The target was a pyocin activator PrtN family protein from Roseobacteraceae.

Target sequence: MQTIFMLMGRYDARVMVPLEAVRQDFFPELSLNLLKTKTDSGEIPLVVTRLGSSQKSGRMVHVKDLADFLDEQVKKARTEARRKAA

Starting minibinder: SSSKKMKKEYLKRFAKMSLKELEKYEKEMTEKFDNLLFFAEKNGGKKFLKWIKKQKAVFDKLVKKALKEKAAQ

Modelled complex:
């Protein structure tokens, strides 16, 4: 998967990336708390994993899930842009 | 650094490819770079946008050189 390869280059070959890092790169207009809310509800269909059960446990995103999310969002946006231009 | 590692991996992949395989790979990679640029230009952070533009430029330079070398064989 070429998107995964590029993201691993961005995140120093980490398989699991902190949600804050994902926020800074892909959701800079959202606060971390709002991003948590939107991903928990499914409004943003990005898979997020907690590494532990405590409230202080970091939220992480698997690079494959991020790649799948980005590929799907680009596909949807390009499809919508074509419909509006037609 | 991660850019040096990505360059090294590109060269390794190119060496294993025929001319036709490399041409297909170039098209596939260009599409993926363009997709990430499309998302980043609409929604992405400035640091990521700068990073992905640089990565595309590096890839384009390396793949163009590799295509030229394979076509001459």
């Amino acid at each position: 998967m070429q998107t995964i390869f590029m993201l691993m280059g961005r995140y120093d070959a980490r398989v699991m990336v902190p949600l804050e890092a994902v926020r800074q790169d892909f959701f800079p207009e959202l606060s971390l708390n709002l991003l948590k809310t939107k991903t928990d509800s499914g409004e943003i269909p990005l898979v997020v994993t907690r590494l532990g059960s405590s409230q202080k446990s970091g939220r992480m995103v698997h690079v494959k899930d991020l790649a799948d999310f980005l590929d799907e969002q680009v596909k949807k946006a390009r499809t919508e842009a074509r419909r509006k231009a037609a | 650094s991660s850019s040096k590692k990505m360059k090294k991996e590109y060269l390794k992949r190119f060496a294993k490819m025929s001319l036709k395989e490399l041409e297909k790979y170039e098209k596939e990679m260009t599409e993926k770079f363009d997709n990430l640029l499309f998302f980043a230009e609409k929604n992405g952070g400035k640091k990521f946008l700068k990073w992905i533009k640089k990565q595309k430029a590096v890839f384009d330079k390396l793949v163009k050189k590799a295509l030229k070398e394979k076509a001459a064989q």

All structures and changes in binding described here were predicted by computation, and none was checked by experiment.

The first round made the replacements Y10R/F33Y in the binder. Tyr10, in its first helix, lay against target Phe5, and Phe33, in its second, against target Met6. The variant ranked worse than the starting design. Tyr33 still reached Met6, but Arg10 found no steady partner, and binder Met6, Glu9 and Arg13 also lost touch with Phe5. The tyrosine ring may have helped hold that cluster together.

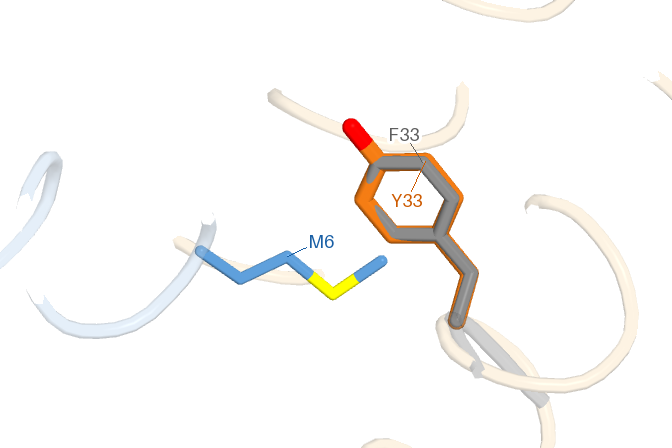
F33Y beside target Met6, with the old side chain in gray, the new one in orange and target residues in blue. These views use one predicted model apiece and draw its polar contacts as dashes; some don't hold up in repeat predictions, and the text doesn't count them.

R13S/G45E changed Arg13, which hydrogen-bonded to target Gln2 and leaned on Phe5, and the binder's loop residue Gly45, which formed a backbone hydrogen bond with target Asp25. Predicted affinity fell sharply. No reliable placement emerged, but serine probably could not match arginine's reach, and glutamate would bring a negative charge near Asp25.

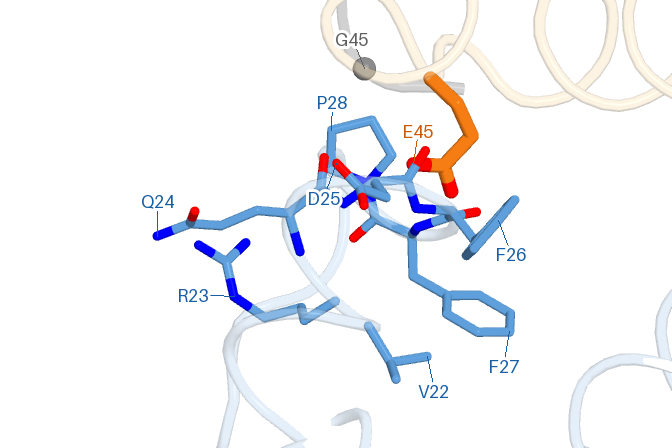
G45E, laid onto the earlier design's pose, near target Asp25, Phe26 and Pro28.

In the next round, S2D/M6L/F33L, binder Ser2 had been hydrogen-bonded to the backbone of target Gly9, binder Met6 had rested on target Phe5 and Gly9, and Phe33 had touched target Met6. The combination was computed to be unfavorable. Its position on the target was uncertain, so no single replacement could be blamed.

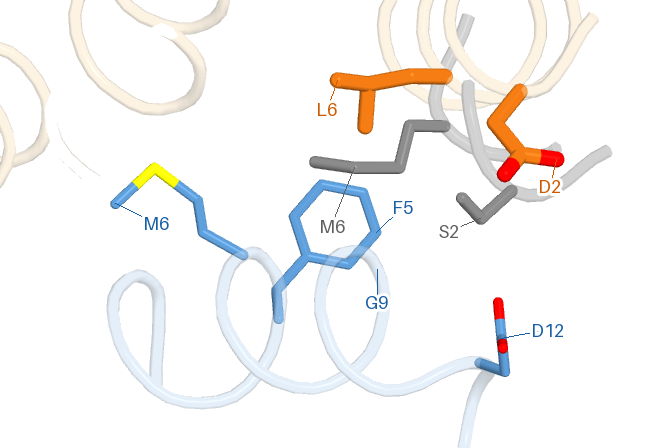
M6L and S2D with target Phe5, Met6, Gly9 and Asp12.

M6W/N35Y/F39P altered binder Met6 again, along with two residues of the second helix. Asn35 touched target Val74 and hydrogen-bonded to Arg78, while Phe39 sat among target Phe26, Leu70, Gln73 and Val74. This variant ranked far worse, with no dependable pose. Proline was a plausible culprit, since it both removes the ring and disrupts helical hydrogen bonding.

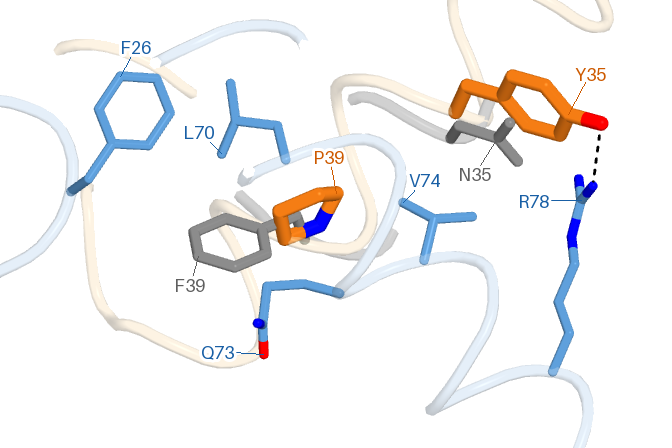
F39P and N35Y near target Phe26, Leu70, Val74 and Arg78.

G45E/F48W paired the loop glutamate with a replacement in the third helix, where Phe48 lay against target Arg10, Asp25 and Phe26. The design was predicted to bind much worse and could not be placed with confidence. Its shared outcome with the earlier G45E variant cast suspicion on the glutamate, although tryptophan may also have been too bulky.

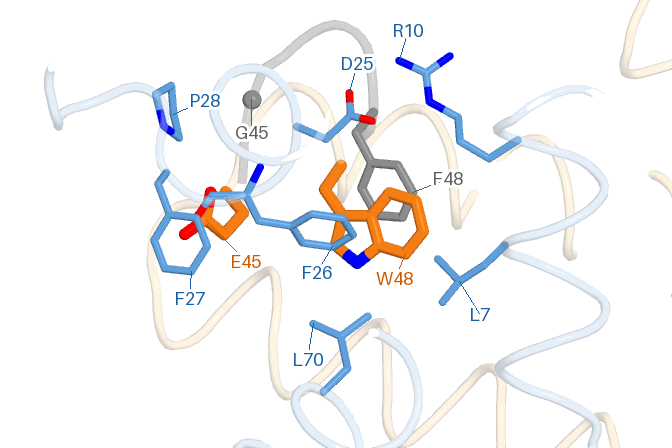
F48W and G45E with target Arg10, Asp25, Phe26 and Pro28.

N35F/F38L addressed the target's C-terminal helix, where binder Asn35 met Val74 and Arg78 and binder Phe38 covered Ala77 and Arg78. Predicted affinity fell. The binding mode was unclear, though phenylalanine could not have kept asparagine's hydrogen bond, and leucine would offer less surface than the ring it replaced.

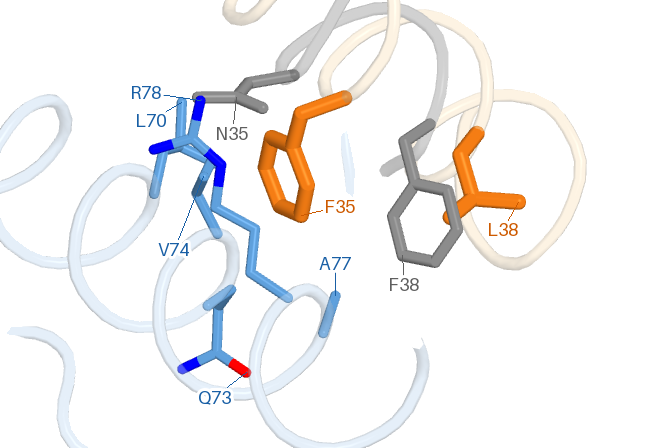
N35F and F38L facing target Val74, Ala77 and Arg78.

S2F/N35V put nonpolar side chains in place of the binder's hydrogen-bonding partners for target Gly9 and Arg78. The pair was computed to be strongly unfavorable, and no trustworthy complex resulted. Lost polar contacts may have contributed, as may valine's modest tendency to form helices.

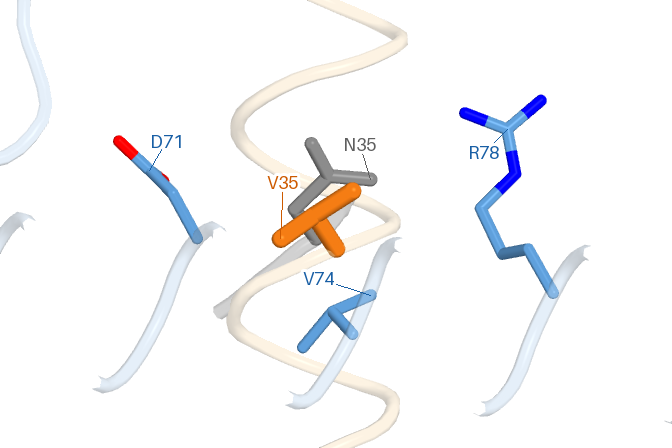
N35V near target Asp71, Val74 and Arg78.

E9M/K32H/N35W changed Glu9, which touched target Phe5, and Lys32, which lay along target Gln2 and Met6 and formed a salt bridge with Asp71, as well as Asn35 beside Val74. It ranked far worse. Without a credible pose the cause remained open, though every variant lacking Asn35 had so far fared poorly.

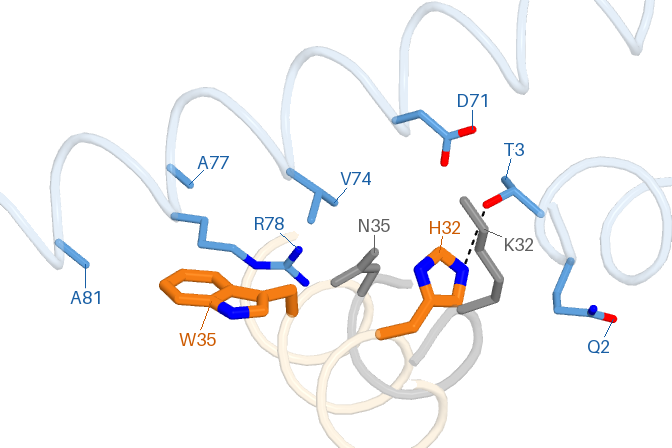
N35W and K32H with target Gln2, Asp71, Val74 and Arg78.

In K5R/K32T/F48M, Lys5 had no steady target contact, Lys32 held the bridge to target Asp71, and Phe48 rested on target Arg10, Asp25 and Phe26. Predicted affinity rose greatly, and the variant became the current lead, carrying all three replacements forward.

Arg5 formed a salt bridge with target Asp12. Thr32 gave up Asp71 but hydrogen-bonded to the backbone of target Gln2 and nestled against Gln2 and Thr3, while Met48 kept the partners of the former ring. Binder Glu28 also gained a hydrogen bond to Gln2, and Asn35 reached target Met1, although the bond from Gly45 to Asp25 disappeared. A closer fit around the target's N-terminus and the new ion pair probably helped, but their shares could not be separated.

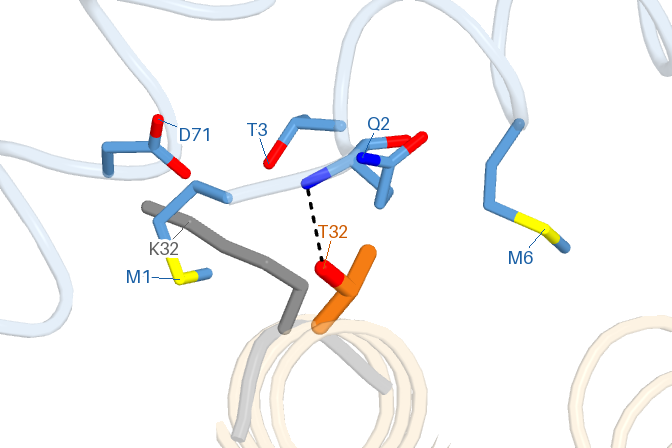
K32T with target Met1, Gln2, Thr3, Met6 and Asp71.

R13H/L36I was made on the new lead, in which Arg13 leaned on target Phe5 and Leu36 on target Met6. It was predicted to bind much worse. His13 made no steady contact, and although Ile36 retained Met6, Thr32 lost its backbone hydrogen bond and binder Met29 left Phe5. The shorter histidine or the differently branched isoleucine may have shifted the second helix.

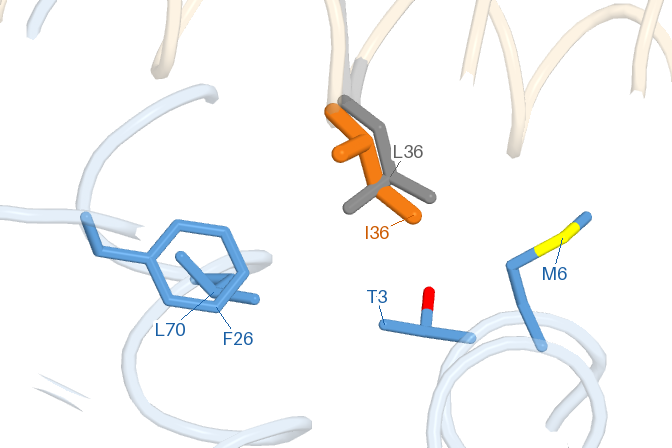
L36I among target Thr3, Met6, Phe26 and Leu70.

N35E/L36D introduced acids where Asn35 met target Met1, Val74 and Arg78 and Leu36 met target Met6. The variant ranked far below the current lead, and its placement was unreliable. Pressing aspartate against a nonpolar surface would be costly, because its charge would lose water without finding a partner.

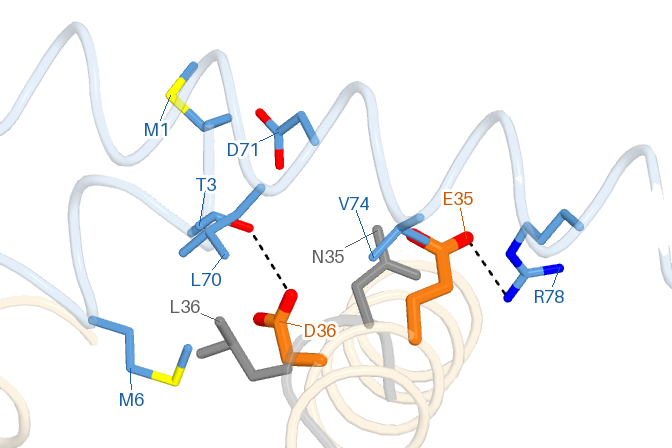
N35E and L36D near target Met6, Leu70, Asp71 and Arg78.

The round with E9L/T32A/F33Y changed the binder residues touching target Phe5, Gln2 and Met6, respectively. Predicted affinity dropped steeply. Leu9 and Tyr33 kept those partners, and Ala32 touched Gln2 and Met6, but the hydrogen bond to the Gln2 backbone was gone. Binder Met6 and Trp51 also lost target Met6. The missing threonine hydroxyl offered one explanation, although Tyr33 had appeared in an unfavorable variant before.

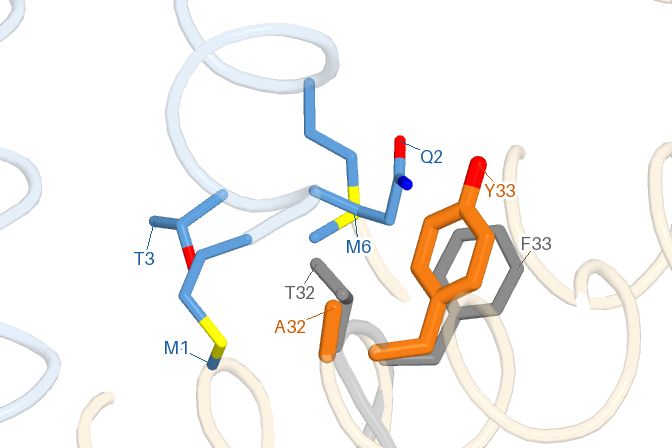
T32A and F33Y with target Met1, Gln2, Thr3 and Met6.

Y10D/G44D replaced Tyr10, on target Phe5, and loop residue Gly44, which only grazed target Pro28 and Glu29. This was computed to be highly unfavorable. Asp44 sat near the like charge of Glu29, and Asp10 made no steady contact. Binder Met6, Glu9 and Met29 all lost Phe5, echoing the Y10R variant and again suggesting that the ring supported its neighbors.

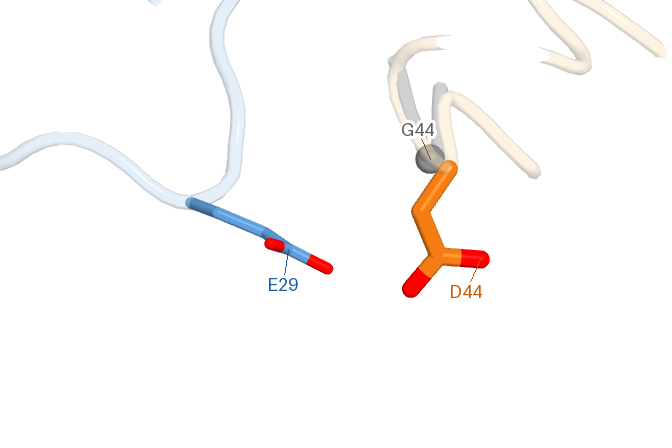
G44D beside target Glu29.

K42L/G45A changed Lys42, which had no steady target contact, and Gly45, by then only brushing target Asp25 and Pro28. The design ranked better and became the current lead, with both replacements retained. Ala45 settled against target Phe26 and Pro28, while Leu42 remained out of steady contact. A methyl group probably filled a small nonpolar space unsuited to glutamate, though an indirect contribution from leucine was possible.

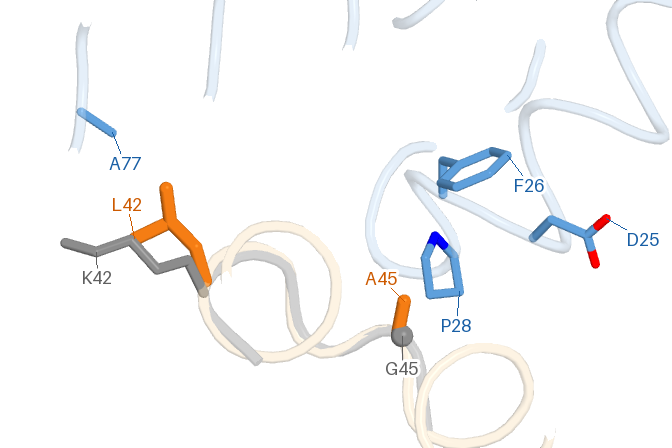
G45A and K42L with target Asp25, Phe26, Pro28 and Ala77.

E31N/N35Q/L36F involved Glu31, on target Met1, together with Asn35, on target Met1, Val74 and Arg78, and Leu36, on target Met6. It was predicted to bind worse. Phe36 spread across target Thr3, Met6, Leu7, Phe26 and Leu70, but Gln35 kept only Val74, and Asn31 scarcely reached the target. The broader packing apparently did not make up for the lost Arg78 hydrogen bond and Met1 contacts.

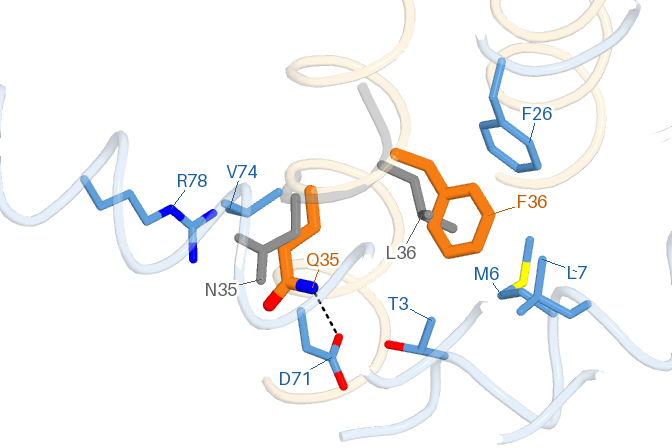
L36F and N35Q near target Thr3, Met6, Phe26, Val74 and Arg78.

L36Y/W51M changed two binder residues that touched target Met6, with Trp51 also lying against target Arg10. The variant ranked far worse and lacked a convincing pose. Tyrosine may have buried an unsatisfied hydroxyl, and methionine could not supply tryptophan's broad face.

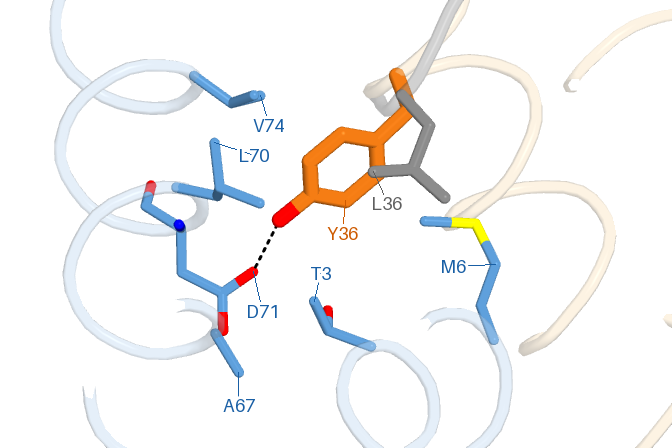
L36Y with target Thr3, Met6, Leu70 and Asp71.

In R5M/T32V, Arg5 had been paired with target Asp12 and hydrogen-bonded to the Gly9 backbone, and Thr32 had bonded to the backbone of target Gln2. Predicted affinity fell. Met5 made no steady contact, while Val32 lay against Gln2 and Thr3 without the hydrogen bond. Since valine closely mimics threonine's shape, the result suggested that the polar groups mattered at one or both positions.

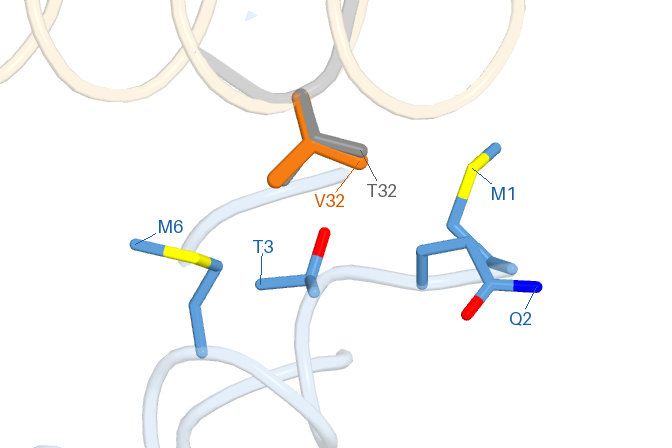
T32V beside target Met1, Gln2, Thr3 and Met6.

E9M/Y25F replaced Glu9, on target Phe5, and Tyr25, on target Gln2. The pair was computed to be favorable and was carried forward. Met9 extended over target Phe5, Met8 and Gly9, and Phe25 added Phe5 to its Gln2 contact, although Arg13 lost a hydrogen bond to Gln2. Fuller nonpolar cover around Phe5 was the likely benefit. E9M had also been part of a much worse variant, so its value probably depended on the accompanying residues.

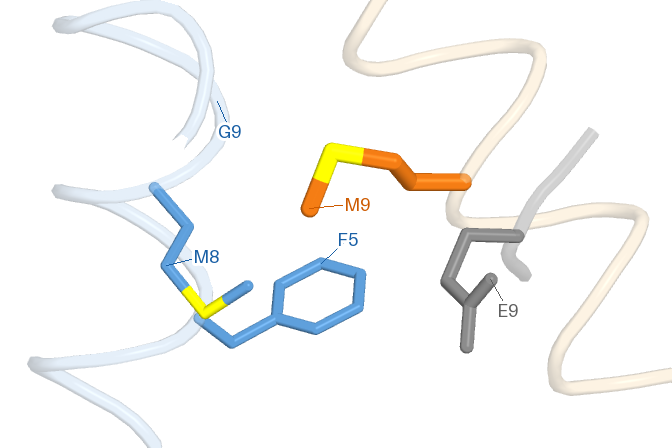
E9M against target Phe5, Met8 and Gly9.

The best design overall combined K5R/E9M/Y25F/K32T/K42L/G45A/F48M. It ranked far better than the start, and its interface was predicted with confidence.

Final minibinder: SSSKRMKKMYLKRFAKMSLKELEKFEKEMTETFDNLLFFAELNGAKKMLKWIKKQKAVFDKLVKKALKEKAAQ

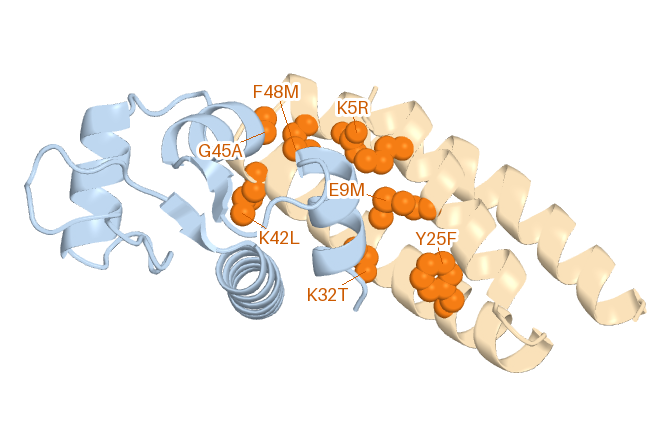
The final complex, with the target in pale blue, the binder in pale orange and side chains that differ from the start as orange spheres.

The predictions favored a binder that enclosed the target's N-terminal helix in largely nonpolar side chains. Binder Met6, Met9, Tyr10, Phe25, Met29 and the long chain of Arg13 surrounded target Phe5, while Phe33, Leu36 and Trp51 covered target Met6. Binder Phe38 and Phe39 laid aromatic rings against the target's C-terminal helix, with Phe39 also reaching Phe26. Near target Phe26, a small nonpolar residue suited binder position 45 and a flexible methionine suited position 48.

Polar groups were favored at particular sites: arginine at binder position 5 for target Asp12, glutamate at 28 for the target's Gln2, and threonine at 32 for the Gln2 backbone. Every variant that replaced Asn35 ranked worse, although its bond to Arg78 was absent from the final model, where the backbone of binder Asp34 engaged that residue.

The predictions disfavored designs with acids in the loop facing target Asp25 and Glu29, charges at binder positions 10 or 36, shorter residues at 13, or proline at 39. Larger rings at 35 or 36 did not pay either, even when packing broadened. Because replacements always came in groups, these preferences remained inferences about the individual positions.